Researcher: Which surface does this nanobody cover on its target, a DUF4325 domain-containing protein from Streptococcus?
The target sequence: MKRIELEFEDKTLIGLYGRSFGINVFDKQVKNEAKDESKVILVFPRYIETVGSSFAQGLLSEDLERFGYEYVRNKYQIVSETKGFEKQFWRGFVNE
The starting nanobody: DVQLVESGGGVVQPGGSLRLSCVASGYTSSIAVIGWYRQAPGKEREKVAHIFWDGRIRYADSAKGRFTISRDESKNTVYLQMNSLRPEDTAAYYCRAQSSTGPNSYWGQGTLVTVSS

Here is the predicted structure of the unmutated complex.
């Protein structure tokens, strides 16, 4: 099980928005470390308090497109100190 | 782009009040969250208060009970009402907006608040 602690250059960010931003974060911080892993923990920094549906979809879009929702939901665990963040992260995948 | 212009800073005695204004222009419909940061001399910039696009409001612990953030959508203006000011509130106050479509942040030039006897 691989633990990946996400980091953002702008520490003043409060929320994560935008599909392209999500794709970029995956490519830069997740793709290589998750490549051969069956389980991955994505840890979001405390300063990130919310996540938009497009960002979450962008972040996991490569795996989602190739293997579908059940694969992605089983592979990736979302961790944050912000209450309700994990629920918010996955919410966009259901409302498609 | 979004442009932000702050006003309302000044010098005030401890216990006093100030109201800061931040006028937003440009693509203001793309703002996901807007609010206030401050930076005191020798310190890192810190959150003060923010309003999200859905109306949720968050305050930093240092601001709770003393500061109130509000928004007038008809004027594209966000206010920070600061009451019971203390010398440790002395800082440059910055308006900041974050885009709903990407990682972009927009900053105003700042307005100075000095709390001294």
């Amino acid at each position: 099980m691989k633990r990946i602690e996400l980091e953002f250059e702008d520490k003043t960010l409060i929320g994560l928005y935008g599909r392209s931003f999500g794709i970029n974060v995956f490519d830069k911080q997740v793709k290589n470390e998750a490549k051969d892993e069956s389980k991955v923990i994505l840890v979001f920094p405390r300063y990130i308090e919310t996540v938009g549906s497009s960002f979450a979809q962008g972040l996991l879009s490569e795996d989602l497109e190739r293997f579908g929702y059940e694969y992605v939901r089983n592979k990736y665990q979302i961790v944050s100190e912000t209450k309700g963040f994990e629920k918010q992260f996955w919410r966009g995948f259901v409302n498609e | 782009d979004v442009q932000l212009v702050e006003s309302g800073g000044g010098v005030v005695q401890p216990g006093g009040s100030l109201r800061l204004s931040c006028v937003a222009s440009g693509y203001t419909s793309s703002i996901a969250v807007i609010g206030w940061y401050r930076q005191a001399p020798g310190k890192e910039r810190e959150k003060v208060a923010h309003i999200f696009w859905d109306g949720r409001i968050r305050y930093a612990d240092s601001a709770k009970g003393r500061f109130t953030i509000s928004r007038d959508e008809s004027k594209n203006t966000v206010y920070l009402q600061m009451n019971s000011l203390r010398p440790e509130d002395t800082a440059a106050y910055y308006c900041r907006a974050q885009s709903s479509t990407g990682p972009n942040s927009y900053w105003g030039q700042g307005t100075l608040v000095t709390v001294s006897s």

Modeller: Mainly the target loop from D10 to G18, the start of the following helix with F21, and a second loop bearing Y47, E49 and T50. Numbering is sequential along each chain, not an antibody scheme. The structures are modelled, so every effect on binding is a prediction and not a measurement.

Researcher: With the starting design as the reference, what does Q98V+S100I in CDR3 do?

Modeller: Predicted affinity falls sharply, and the model cannot place the binder reliably. Binder Q98 lies against target L13 and hydrogen-bonds to the backbone of I14 and G15, while S100 only grazes Y17 and G18. Valine's side chain cannot hydrogen-bond, a plausible cause, though the edits are not separated.

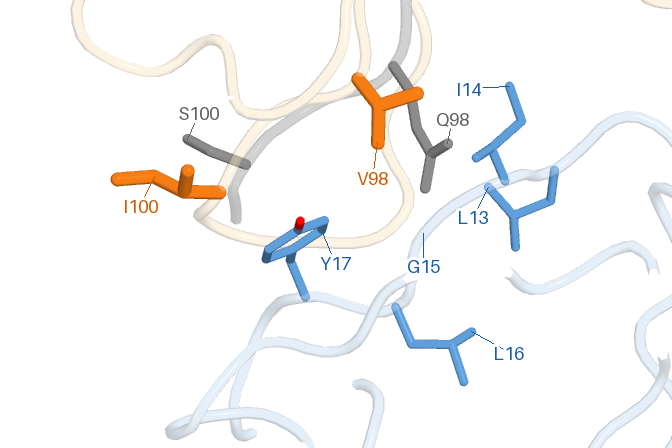
Q98V+S100I beside target L13 to Y17, with old side chains gray, new ones orange and target residues blue. Here and below, any dashes link polar atoms that lie close in one sampled model; some don't hold up in repeat predictions, and the text doesn't count them.

Researcher: What about A32L+T101N, in CDR1 and CDR3?

Modeller: The predicted effect is strongly negative, with no trustworthy pose. Binder A32 rests on target Y17, and T101 skims Y17 and G18. Leucine may be too bulky where alanine fits, but either edit could be responsible.

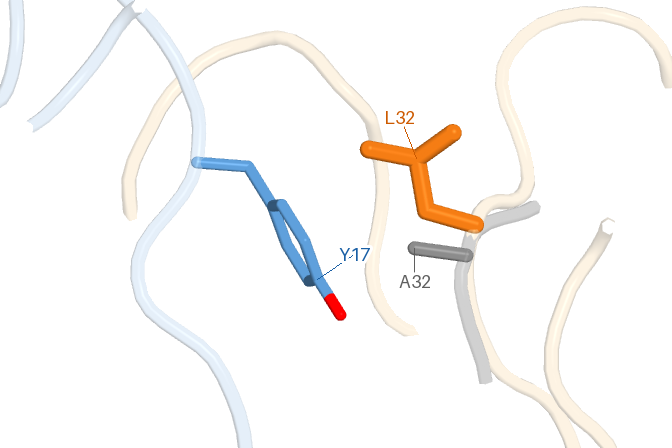
A32L beside target Y17.

Researcher: And S100K alone?

Modeller: Predicted binding is essentially unchanged. Like serine, lysine just brushes target Y17 and G18, suggesting a peripheral position with room for a long, charged side chain.

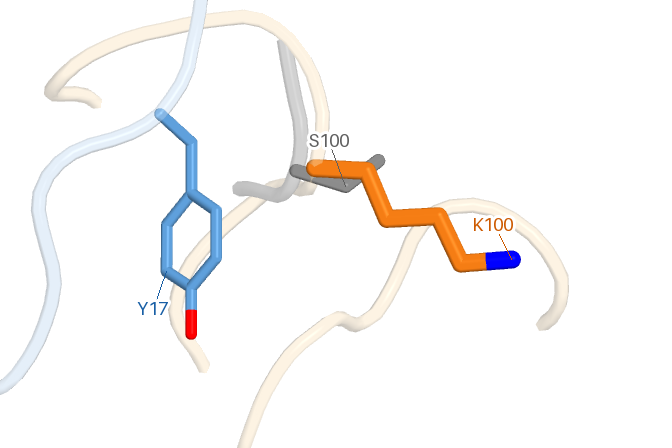
S100K beside target Y17.

Researcher: How does S105N, later in CDR3, fare?

Modeller: It is expected to be a weaker binder, and its placement is uncertain. The serine makes only light contact with target D10 and L13. Space may be tight, but those contacts don't settle it.

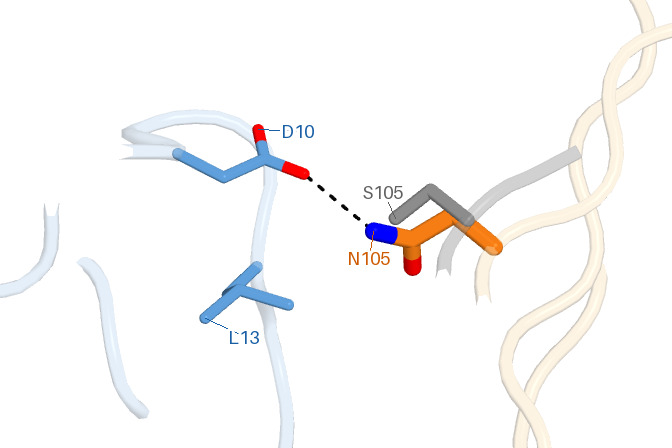
S105N beside target D10 and L13.

Researcher: What does G102Q do in the same loop?

Modeller: Predicted binding is reduced, again without a reliable pose. The glycine hardly meets target Y17 and G18, so the contacts offer little explanation.

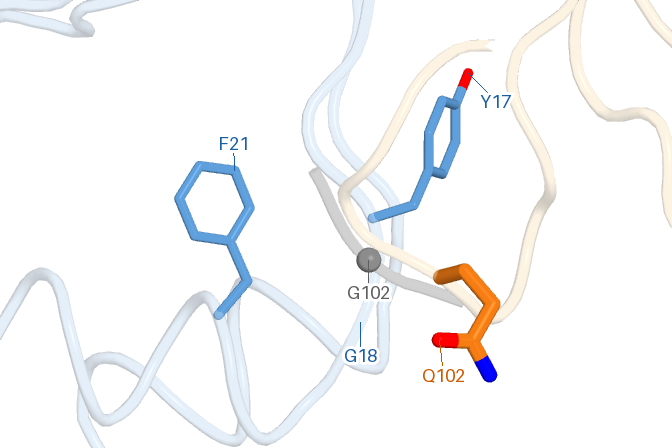
G102Q beside target Y17, G18 and F21.

Researcher: And H50Q+P103G, in CDR2 and CDR3?

Modeller: That design is much less likely to bind, by the model, which finds no convincing arrangement. Binder H50 sits against target I14, and P103 against F21. Both rings give way to more flexible residues, so lost packing at either site could matter.

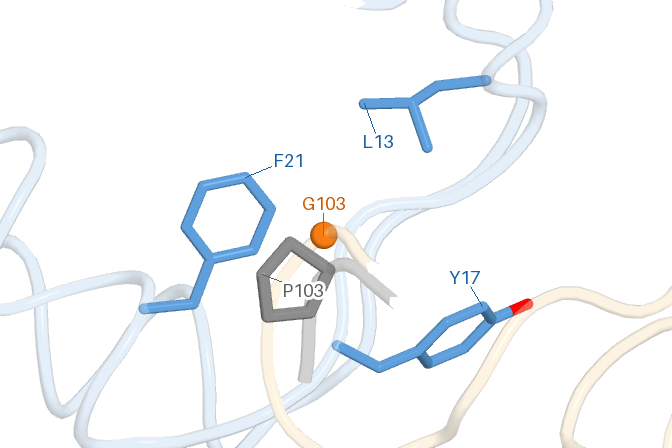
P103G beside target L13, Y17 and F21.

Researcher: What happens with S105R?

Modeller: Predicted affinity falls steeply, and the pose is unresolved. Target D10, which the serine grazes along with L13, might seem a natural partner for arginine. Yet both larger replacements do poorly, hinting that size matters more here than charge.

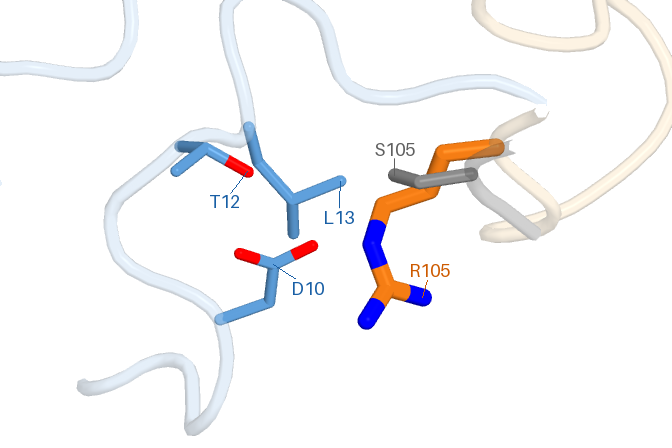
S105R beside target D10, T12 and L13.

Researcher: How about F52L+Q98K, in CDR2 and CDR3?

Modeller: Predicted binding is greatly reduced, with no dependable pose. Binder F52 covers target I14 and T50, and leucine offers less surface. Lysine lacks the amide with which Q98 can both donate and accept hydrogen bonds. Either loss could contribute.

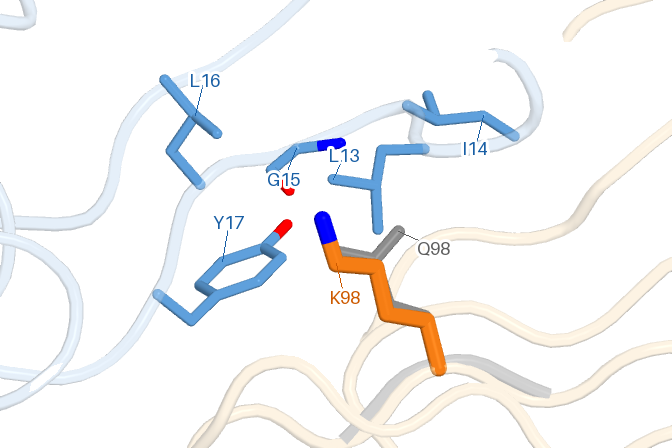
Q98K, laid onto the earlier design's pose, beside target L13 to Y17.

Researcher: What about R96M, at the base of CDR3?

Modeller: The predicted effect is positive, and this becomes the reference. Arginine forms a salt bridge with target D10, packs against T12 and hydrogen-bonds to its side chain and backbone. Methionine keeps only a faint touch on T12, so the contacts don't explain the gain. Perhaps those polar bonds fail to repay the cost of stripping water from arginine.

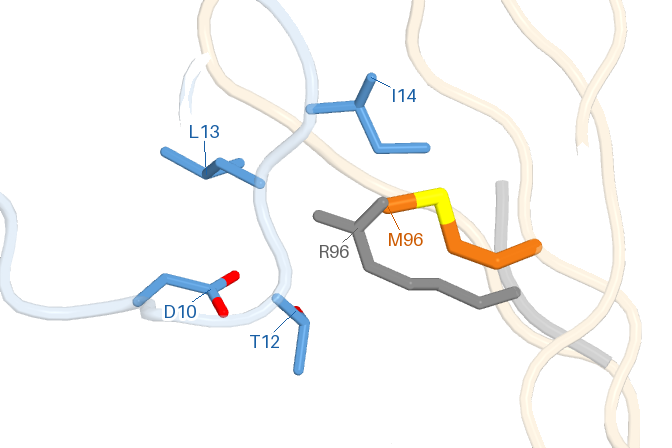
R96M beside target D10, T12, L13 and I14.

Researcher: With M96 in place, what does S100T+P103T do?

Modeller: Predicted affinity falls. Binder T100 still skims target Y17 and G18, T103 still lies on F21, and M96 even gains packing on I14. The contacts leave the decline unexplained.

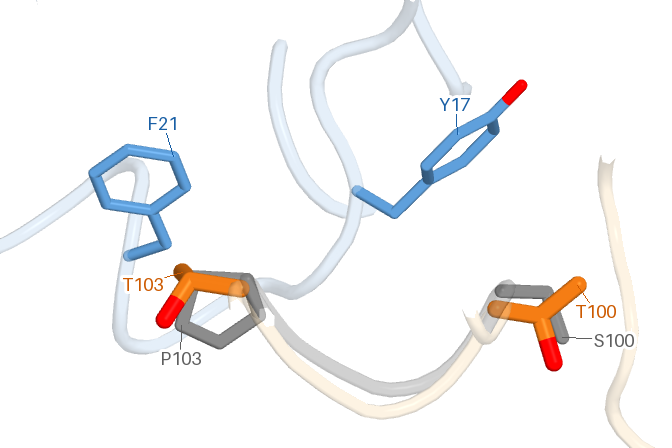
S100T+P103T beside target Y17 and F21.

Researcher: And S100Q+P103I at those positions?

Modeller: It is expected to be a much weaker binder, although Q100 keeps the light touch on target Y17 and G18, and I103 the packing on F21. Threonine and isoleucine both branch next to the backbone, which might suit position 103 poorly, but neither is tested alone.

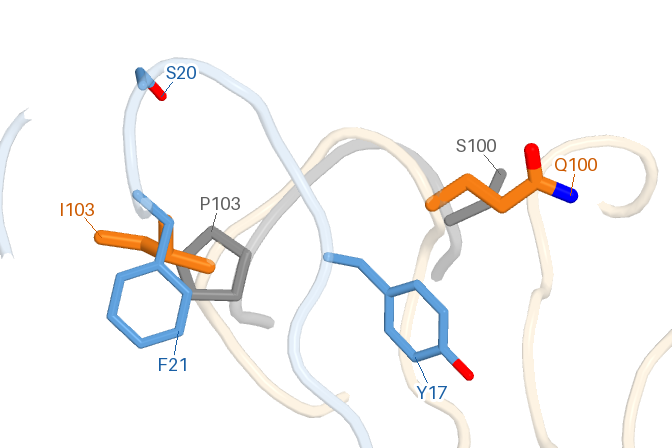
S100Q+P103I beside target Y17, S20 and F21.

Researcher: What does H50Y do in CDR2?

Modeller: Predicted binding is improved, so Y50 joins M96 in the reference. Histidine packs only against target I14. Tyrosine keeps that contact and also packs on and hydrogen-bonds to E49, while binder K47 gains a hydrogen bond to the backbone of target L13. A longer aromatic with a hydroxyl seems well suited to bridging the two target loops.

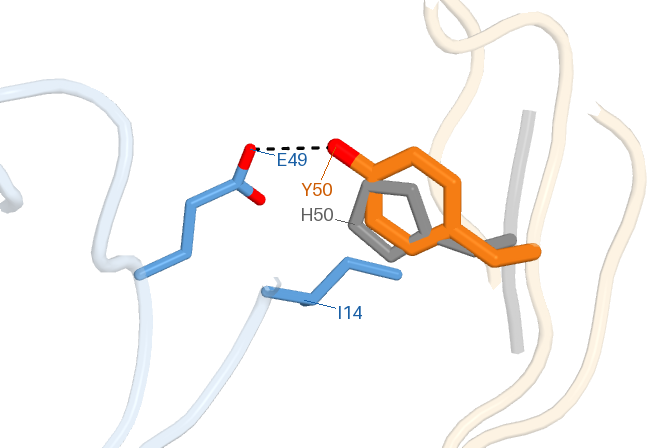
H50Y beside target I14 and E49.

Researcher: How does Y50Q+S100G compare?

Modeller: The predicted effect is heavily negative. Glutamine keeps target I14 but loses E49, while G100 stays peripheral. Binder Y37 also loses its packing on target I14, and Q98 its packing on Y17. A new hydrogen bond from binder R56 to target T50 apparently cannot compensate. Losing tyrosine is the likelier cause, though glycine may also loosen CDR3.

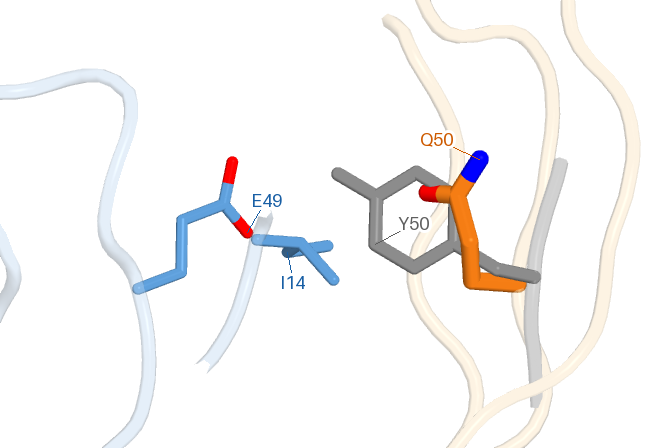
Y50Q beside target I14 and E49.

Researcher: And G102N+P103E in CDR3?

Modeller: This design is more likely to bind, by the model, and both edits enter the reference. N102 grazes target Y17 and G18 as glycine does, and E103 takes over proline's packing on F21, presumably through its carbon stem. With similar contacts, the reason is unclear, and neither edit can take sole credit.

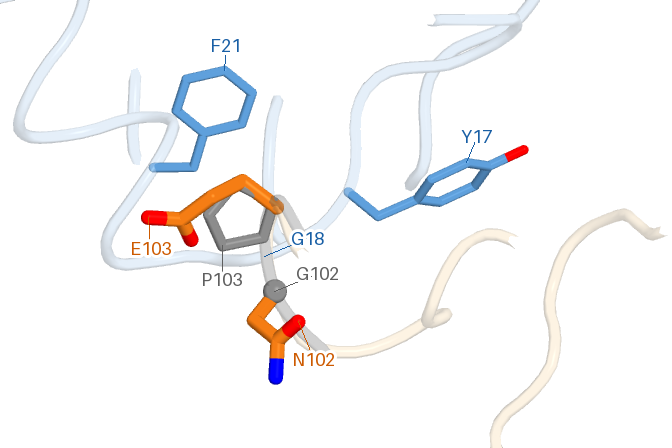
G102N+P103E beside target Y17, G18 and F21.

Researcher: What about Y50L+N102T?

Modeller: Predicted affinity falls a long way, and no credible pose emerges. Leucine cannot reproduce tyrosine's hydrogen bond to target E49. Threonine may also disturb the loop where N102 skims Y17 and G18, so the cause remains open.

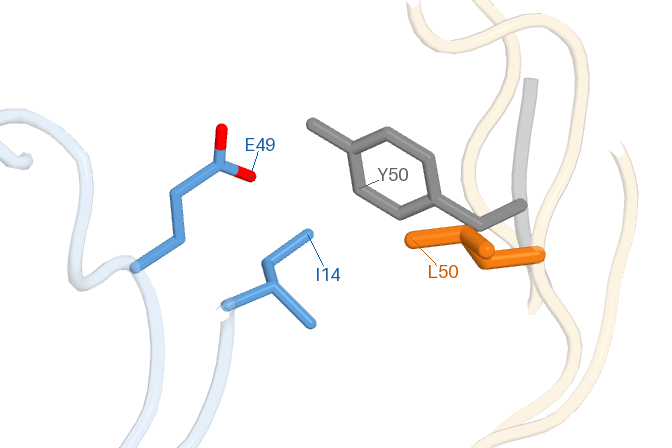
Y50L beside target I14 and E49.

Researcher: What does S100L+T101L do?

Modeller: Predicted binding stays about the same, so the reference stands. Binder L100 now packs against target Y17, while L101 brushes G18 and R19 and loses threonine's slight contact with Y17. Extra hydrophobic bulk at this edge seems to bring no net benefit.

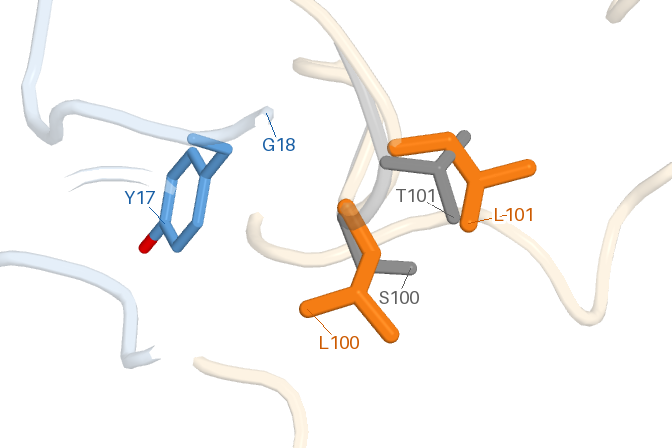
S100L+T101L beside target Y17 and G18.

Researcher: And V33S in CDR1?

Modeller: Predicted binding is severely reduced. Valine presses against target I14, whereas the smaller, polar serine scarcely reaches I14 and Y17. Binder Y37 also loses its packing on I14, and K47 its salt bridge to target E49, though binder R56 gains a hydrogen bond to T50. Valine probably helps seat the whole interface around I14.

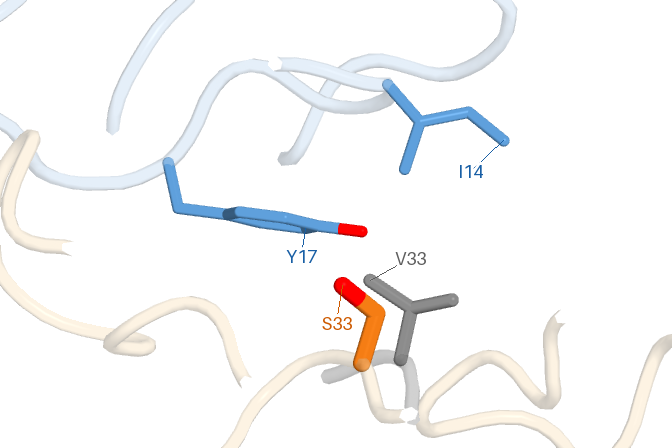
V33S beside target I14 and Y17.

Researcher: Which design is best overall?

Modeller: The one carrying H50Y+R96M+G102N+P103E. It is expected to be a far stronger binder than the start, and its interface is modelled with confidence.
Its sequence: DVQLVESGGGVVQPGGSLRLSCVASGYTSSIAVIGWYRQAPGKEREKVAYIFWDGRIRYADSAKGRFTISRDESKNTVYLQMNSLRPEDTAAYYCMAQSSTNENSYWGQGTLVTVSS

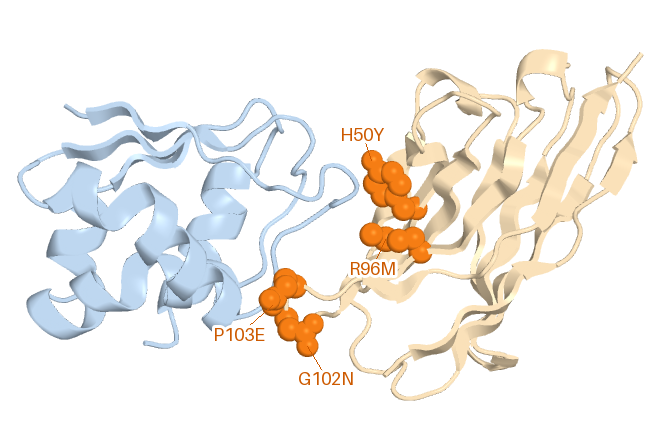
The final complex, with the target pale blue, the binder pale orange and side chains that differ from the start as orange spheres.

Researcher: So what does this target want from a binder?

Modeller: The predictions favor enclosing target I14 with hydrophobic and aromatic side chains, from binder V33, Y37, Y50 and F52. Target E49 is met by Y50's hydrogen bond and the salt bridge from framework K47. Binder Y37 and W107 cover target T12, A32 meets Y17, and Q98's amide bonds to the backbone of I14 and G15. Support is clearest for V33 and Y50, since A32, F52 and Q98 change only in paired edits and the framework contacts go untested.

In CDR3, the predictions prefer methionine to arginine at 96, and N102 with E103 to the original pair, with E103 lying on target F21. Position 100 tolerates lysine or, alongside L101, leucine, without gain. They argue against a small polar residue at 33, against enlarging S105 and, more tentatively, against glutamine or leucine at 50 and threonine or isoleucine at 103.